# Tuning an antibody against a DUF3144 protein

The target is a DUF3144 domain-containing protein, or possibly one domain of it. The antibody's site is mostly helical and mixes acidic, basic and nonpolar side chains.

Target sequence: MSDAEQHKYCTNKFIELANQLKGENIDTTLISGALMTASGIYSTYVAAGNDGALEPSGVEKVVTLYRRTLEHHQKVKRSQLEGASAGEGDGGQWSGTES

Starting antibody Fv: VH: QVQLQQSGADLVRPGASVKLSCTASGFTFTDYIMHWVKQRPEQGLEWIGRINPSSGNTKYAPKFQDKATLTADTSSNTAYLQLSSLTSEDTAVYYCGRDHLDVSWGQGTTLTVSS VL: DIVMTQSQKLMSTSVGDRVSITCKASQIVYMMLAWYQQKPGQSPKPLIYLADERDTGVPDRFTGSGSGTDFTLTINNVQSDDLADYFCLQNFHNQLTFGAGTKLELK

The two are predicted to dock like this:
Amino acid sequence: MSDAEQHKYCTNKFIELANQLKGENIDTTLISGALMTASGIYSTYVAAGNDGALEPSGVEKVVTLYRRTLEHHQKVKRSQLEGASAGEGDGGQWSGTES
Amino acid sequence: QVQLQQSGADLVRPGASVKLSCTASGFTFTDYIMHWVKQRPEQGLEWIGRINPSSGNTKYAPKFQDKATLTADTSSNTAYLQLSSLTSEDTAVYYCGRDHLDVSWGQGTTLTVSS
Amino acid sequence: DIVMTQSQKLMSTSVGDRVSITCKASQIVYMMLAWYQQKPGQSPKPLIYLADERDTGVPDRFTGSGSGTDFTLTINNVQSDDLADYFCLQNFHNQLTFGAGTKLELK
Repeated sequence: MSDAEQHKYCTNKFIELANQLKGENIDTTLISGALMTASGIYSTYVAAGNDGALEPSGVEKVVTLYRRTLEHHQKVKRSQLEGASAGEGDGGQWSGTES
Repeated sequence: QVQLQQSGADLVRPGASVKLSCTASGFTFTDYIMHWVKQRPEQGLEWIGRINPSSGNTKYAPKFQDKATLTADTSSNTAYLQLSSLTSEDTAVYYCGRDHLDVSWGQGTTLTVSS
Repeated sequence: DIVMTQSQKLMSTSVGDRVSITCKASQIVYMMLAWYQQKPGQSPKPLIYLADERDTGVPDRFTGSGSGTDFTLTINNVQSDDLADYFCLQNFHNQLTFGAGTKLELK
């Protein structure tokens, strides 16, 4: 499995977990915030280990990666809305097609 | 304006040690990771290691773990690369680089190891 | 260890041509990929960072594209001053890793 395929697999697993938590009646805004917190904790671990911290430039790199990822997702959503003239569903689809 | 001023060219004998310097200006030195890189014409660019100037924490490529020592002096905004037990394989241009969204490079220091 | 592969070591071109130089990462680097130009006796000159952002003063005939593992530097309307070595650099994985470079020369 390529890294791109493994990345999509991991993303889908996190979304599955988020949907499971939603099914337990946890507020989706809270779930979204928790995902951001978990990402920050894990990014710090990857870059600095269990006992280290990111320097300011490392924090900026993580924030930039997240900003670019979120911007890309908005482009995908806009393209879906502009390209679809009929019957597009919004409630059951999570975007996993971007890199 | 970001500047990395590296020490001048050096000619040293095999078996000696050398300490190369990289003095930073135009940015907060302790906010950025500093890298050192070796370049030989046939070998391309090789990463030596990195240092966090604020903590002194270092990481090295395995090839350089027993060859290189990285240090930083926050009072002078200067990063150092010390190379020990020099051989002809250490003849190269050495660059320091400030890690950000890209890497900003110093002008390079040519080290020649010759008997 | 992450490996950055530039499959073409030498490319011959003519002034005015469009050239594409590729770089492939062995592991995902997302958009943390930069392109550098280097001429003999000079330090690397930054061209592109974040895969597609031009550095200050870089002409818009240089464009970067790609994300994840596959990246391209495109030079439109090649000028004689563009004849140089070009290499990619990843700065996502806790170390710097470089492509071996692609030399662009005149036919």

All structures and outcomes here are computed rather than measured, so every statement about binding is a prediction. Antibody residues are marked HC (heavy chain) or LC (light chain) and numbered sequentially along each chain; unmarked residues belong to the target.

At the start, the HC loops meet the stretch from E55 to T64. The LC loops cover K61 to R68 and also reach D3, H7, V46 and A47. Each variant is made from the best design so far, the incumbent, and compared with it.

## 1. HC R50I + HC K59W + LC M32Q + LC L50W

HC R50 grazes A47, HC K59 has no lasting contact, and LC M32 rests against K61. LC L50 touches T64, and its backbone hydrogen-bonds to R68. Is predicted binding preserved in this variant?

No, it is greatly reduced, and no reliable pose emerges. A bulky tryptophan may crowd the helix, but the four effects cannot be separated.

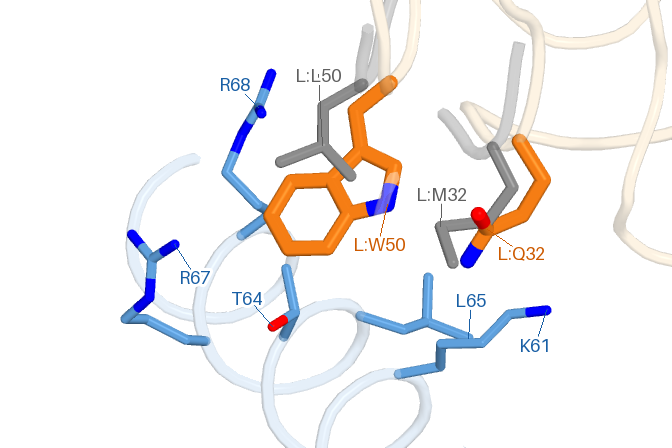
LC L50W + LC M32Q laid onto the incumbent's pose near K61, T64 and R68, with old side chains gray, new ones orange and target residues blue. Throughout, dashed lines are the polar contacts of just the one model drawn; the description keeps to bonds found in a majority of the models.

## 2. HC D31R

HC D31 lies against P56 and hydrogen-bonds to S57 through its backbone. Is arginine here predicted to help, hurt or be neutral?

It hurts, and the antibody's placement becomes uncertain. Arginine could in principle keep those backbone bonds, so its length or reversed charge may be the obstacle.

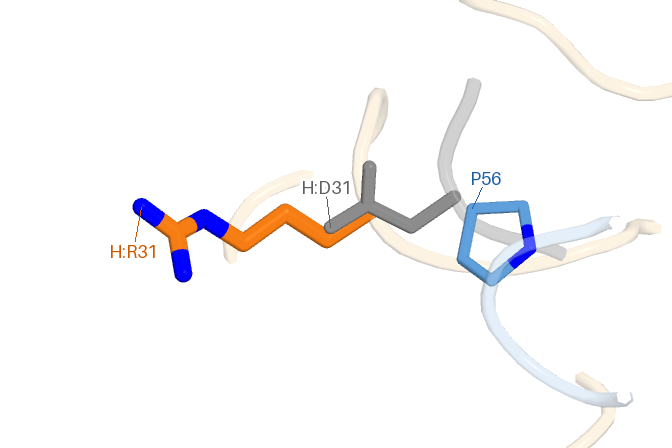
HC D31R beside P56.

## 3. HC I33L

HC I33 sits against E55. Is the leucine variant predicted to bind worse than the incumbent?

No, it is about equivalent and is not adopted. HC L33 still touches E55, as might be expected of an isomer, while LC N94 loses its packing against A47.

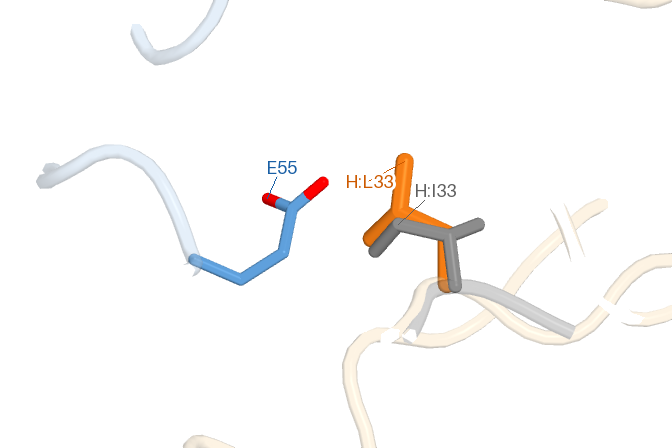
HC I33L beside E55.

## 4. HC D31K + HC D99E + LC D52T + LC N94D

HC D31 meets P56 and S57, while HC D99 and LC D52 form salt bridges with K61 and R68, respectively. LC N94 bonds to the backbone of V46 and A47. Does this combination raise predicted binding?

It doesn't; it lowers it sharply, leaving no dependable pose. Disturbing both salt bridges could contribute, though no mutation is isolated.

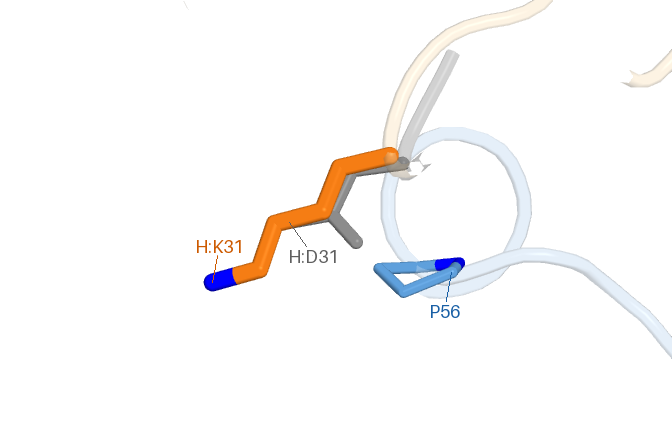
HC D31K laid onto the incumbent's pose near P56.

## 5. HC Y32L

The ring of HC Y32 leans on S57. Does modeled binding survive a change to leucine?

No, it falls steeply, and the antibody cannot be placed with confidence. A flat ring probably fits against S57, or supports its own loop, in a way that branched leucine cannot.

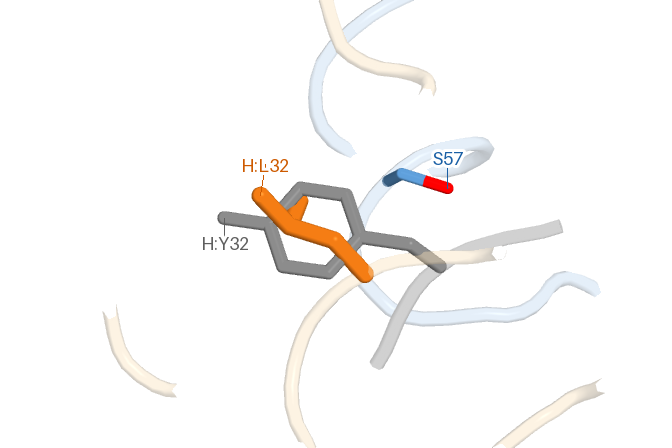
HC Y32L beside S57.

## 6. LC M31D

LC M31 lies across T64, L65 and R68. How does aspartate rate in the prediction: helpful, harmful or neutral?

It helps, and this variant becomes the incumbent. LC D31 touches R68 and forms a salt bridge with it, probably supplying a charge match that methionine lacks. LC M32 and LC F92 also gain contact with L65, while LC N94 loses its bond to V46.

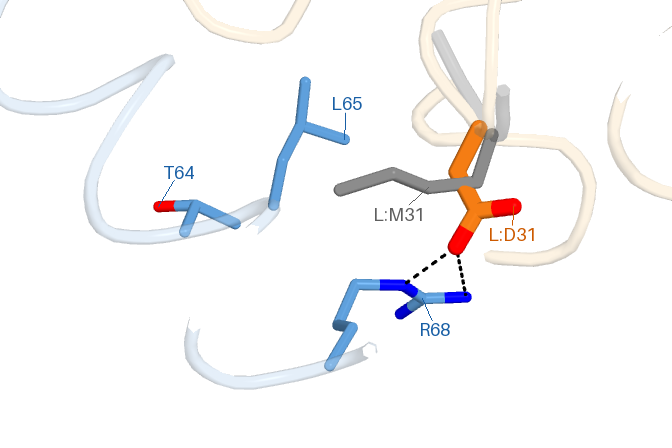
LC M31D with T64, L65 and R68.

## 7. HC I33P + LC I28F + LC L50N + LC N94S

HC I33 touches E55, LC I28 meets D3 and H7, LC L50 contacts T64 and R68, and LC N94 bonds to the A47 backbone. Is this variant a worse predicted binder than the incumbent?

Yes, far worse, with no trustworthy pose. Proline may distort the first HC loop and asparagine may weaken nonpolar packing, but neither is tested alone.

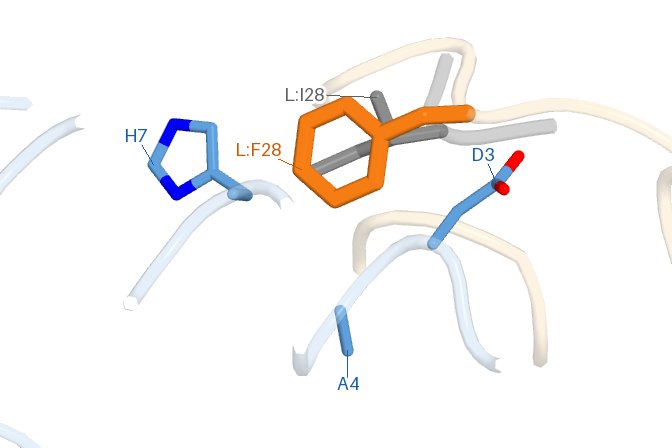
LC I28F near D3, A4 and H7.

## 8. HC D31W + HC D99E + LC D52Q + LC F92L

HC D31 sits at P56 and S57, HC D99 pairs with K61, LC D52 pairs with R68, and LC F92 touches L65. Do these mutations strengthen modeled binding?

They don't; they weaken it greatly, and the pose is unresolved. Even the charge-preserving HC D99E lengthens a side chain and could misalign a salt bridge, although its share is unknown.

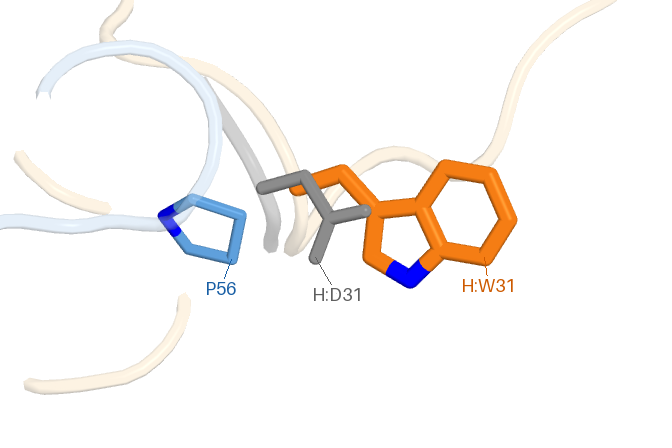
HC D31W laid onto the incumbent's pose near P56.

## 9. LC F92Y

LC F92 makes a nonpolar contact with L65. Is predicted binding preserved with tyrosine?

Yes, essentially preserved, and the incumbent stays. The ring still meets L65, and the added hydroxyl appears to find no partner on the target.

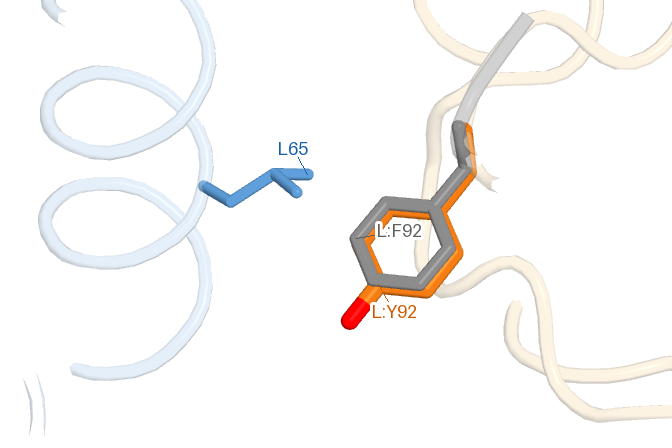
LC F92Y beside L65.

## 10. HC H100I + LC Q27R + LC Y30T + LC M32I

HC H100 touches S57 and hydrogen-bonds to E60, while LC Q27 only brushes D3. LC Y30 bonds to H7 and touches L65, and LC M32 lies against K61 and L65. Is this set predicted to help, hurt or change nothing?

It hurts badly, and no convincing pose remains. Isoleucine cannot reproduce the side-chain bond to E60, and threonine may fall short of H7; either could contribute.

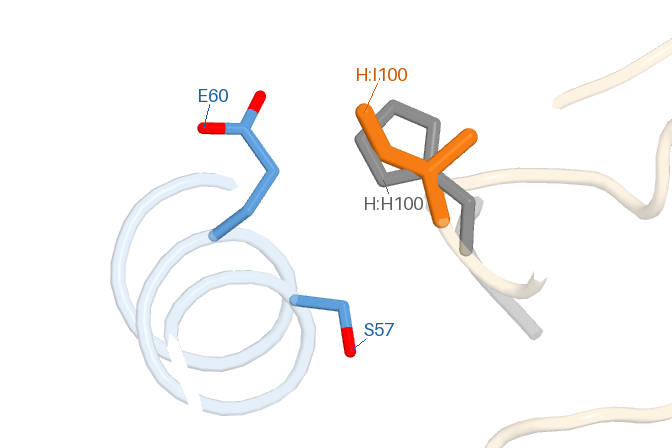
HC H100I with S57 and E60.

## 11. LC N94Q

LC N94 hydrogen-bonds to the backbone of A47. Is predicted binding worse with the longer glutamine?

No, it is about the same, so the incumbent stands. LC Q94 bonds to the V46 backbone, and HC R50 picks up the A47 backbone. The rearrangement seems to be an even trade.

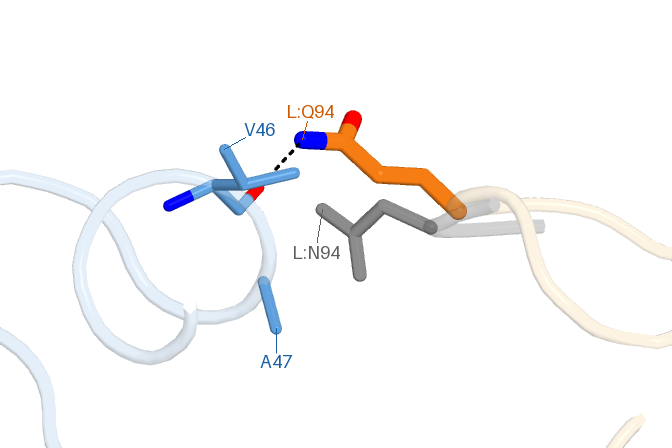
LC N94Q with V46 and A47.

## 12. HC I33V + HC R50F + LC Y30H + LC D31Y

HC I33 touches E55, HC R50 skims A47, LC Y30 meets H7 and L65, and LC D31 pairs with R68. Does this variant raise computed binding?

It doesn't; binding drops far below the incumbent's, without a credible pose. Removing the charge at LC 31 is a plausible cause, but three other mutations accompany it.

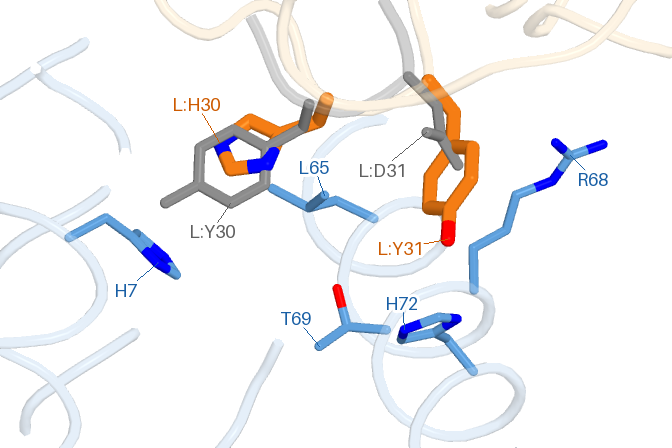
LC D31Y + LC Y30H near H7, L65 and R68.

## 13. LC N94S

The incumbent's LC N94 still bonds to the A47 backbone. Is modeled binding preserved with the shorter serine?

Yes, it is nearly unchanged, and the variant is not kept. LC S94 has no persistent target contact, and LC I28 loses its packing against D3. The asparagine's bond therefore seems to contribute little.

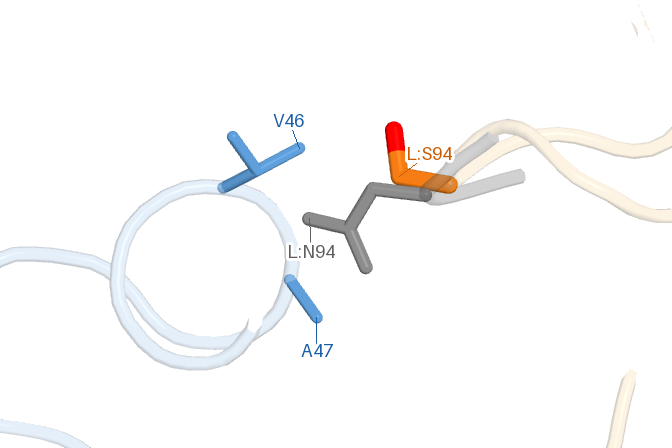
LC N94S near V46 and A47.

## 14. HC Y32H + LC D55E + LC H93Y + LC N94Q

HC Y32 rests on S57 and LC N94 bonds to A47, while LC D55 and LC H93 make no regular target contact. Is the predicted effect helpful, harmful or neutral?

It is helpful, and all four mutations enter the incumbent. HC H32 keeps a ring against S57, LC Y93 reaches V46, and LC E55 remains without a steady partner. LC Q94 now touches A48 and hydrogen-bonds to E55 and the A53 backbone, while LC I28 loses its contacts with D3.

The new contacts of the third LC loop may explain the gain. However, LC N94Q alone is neutral in variant 11, and no single mutation can take the credit.

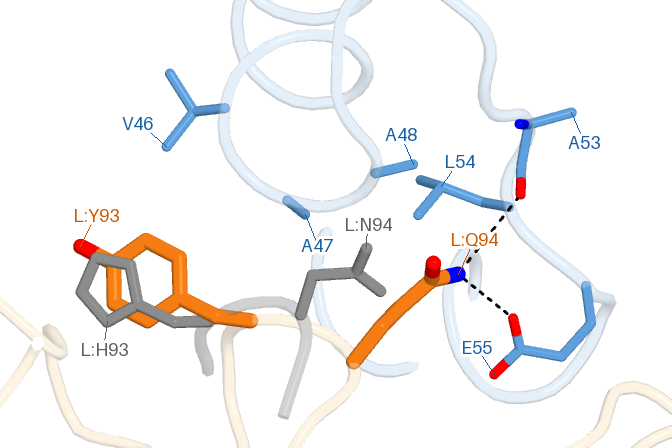
LC N94Q + LC H93Y near V46, A48, A53 and E55, with the previous binder laid onto the new pose.

## 15. HC I33L

HC I33 still lies against E55 in the new incumbent. Is the leucine variant predicted to bind worse in this setting?

No, it is better, and it becomes the incumbent. HC L33 keeps the E55 contact, and LC I28 touches D3 again. These contacts do not clearly explain the difference from variant 3, though leucine may fit better now that LC Q94 also engages E55.

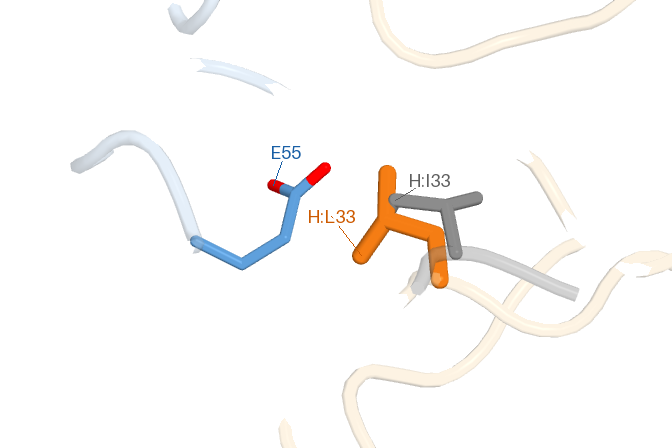
HC I33L next to E55.

## 16. LC Q94T

LC Q94 touches A48 and bonds to A53 and E55. Does threonine raise predicted binding?

It doesn't; it lowers it, so glutamine stays. LC T94 touches only A47 and is probably too short to make glutamine's bonds. LC F92 also loses V46 and A47, and LC D31 loses L65. New contacts from LC I28 and LC Y30 around D3 and H7 apparently fail to compensate.

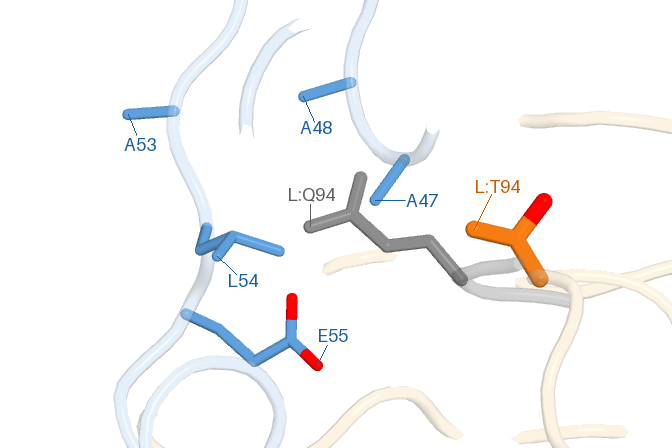
LC Q94T with A47, A48, A53 and E55.

## 17. HC D31V + HC L33Y + LC D31W + LC F92W

HC D31 meets P56 and S57, and HC L33 meets E55. LC D31 touches L65 and pairs with R68, while LC F92 covers V46, A47 and L65. Does predicted binding hold up in this variant?

No, it is much reduced, and the pose is uncertain. Three larger side chains may overfill the interface as a salt bridge is removed, but their individual effects are unknown.

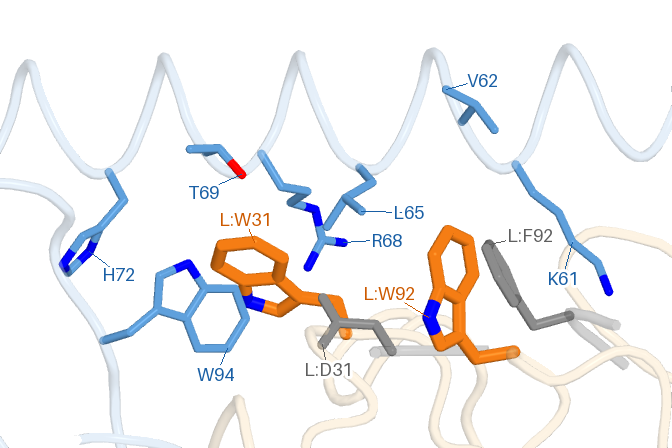
LC D31W + LC F92W near target residues K61, L65, R68 and W94.

## 18. LC D52N

LC D52 forms a salt bridge with R68. In the prediction, does uncharged asparagine help, hurt or leave binding level?

It leaves it about level, and the incumbent is retained. LC N52 hydrogen-bonds to R68, and LC L50 gains packing against that arginine. The lost charge may be dispensable because LC D31 and LC E53 also pair with R68 in the incumbent.

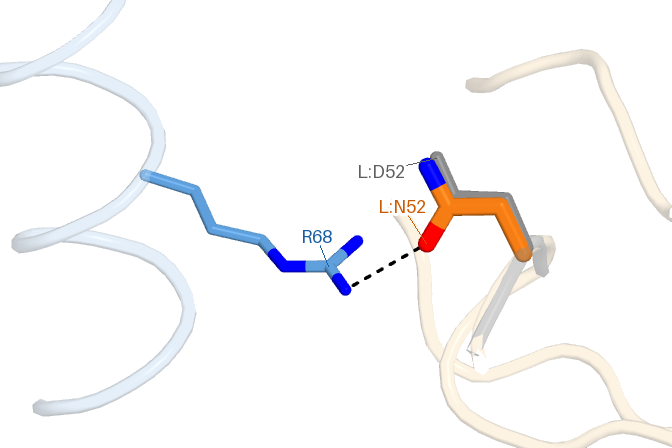
LC D52N beside R68.

## The resulting design and what the target favors

The best design is variant 15, which carries HC Y32H + HC I33L + LC M31D + LC D55E + LC H93Y + LC N94Q. Its predicted binding is far better than the starting antibody's, although confidence in its modeled interface is only moderate.

Final sequence: VH: QVQLQQSGADLVRPGASVKLSCTASGFTFTDHLMHWVKQRPEQGLEWIGRINPSSGNTKYAPKFQDKATLTADTSSNTAYLQLSSLTSEDTAVYYCGRDHLDVSWGQGTTLTVSS VL: DIVMTQSQKLMSTSVGDRVSITCKASQIVYDMLAWYQQKPGQSPKPLIYLADERETGVPDRFTGSGSGTDFTLTINNVQSDDLADYFCLQNFYQQLTFGAGTKLELK

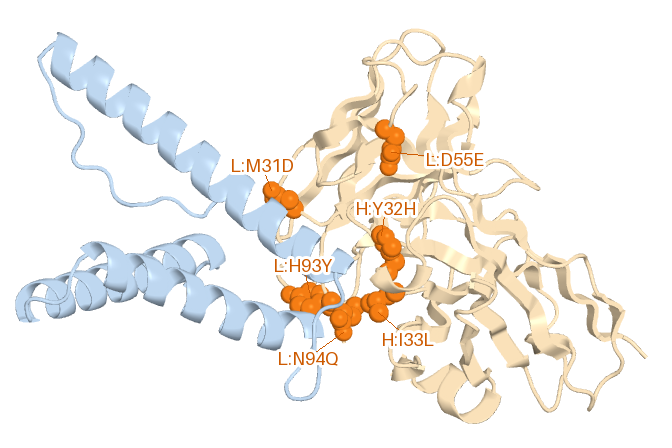
The whole final complex, with the target pale blue, the binder pale orange and side chains that differ from the start as orange spheres.

The predictions favor acidic partners for the target's basic residues. HC D99 pairs with K61, while LC D31, LC D52 and LC E53 gather around R68. Aspartate at LC 31 has the most direct support, and with it present LC 52 tolerates a neutral amide. Along the same helix, HC H100 hydrogen-bonds to E60, and HC L101, LC Y30, LC M32 and LC L50 supply packing. None of these five is varied alone.

Near E55 to S57, the models prefer aspartate at HC 31, a ring such as histidine or tyrosine at HC 32, and, in the final setting, leucine at HC 33. In the third LC loop, they favor aromatic residues at LC 92 and LC 93 against the nonpolar patch of V46, A47 and L65, though LC Y93 is tested only in combination. Glutamine is favored at LC 94 once it can reach A53 and E55.

The predictions argue against arginine at HC 31, leucine at HC 32, and threonine in place of that well-connected glutamine. They also counsel caution in replacing several established contacts at once with side chains of very different size or charge. A conservative mutation that looks neutral, however, can deserve another try after its surroundings change.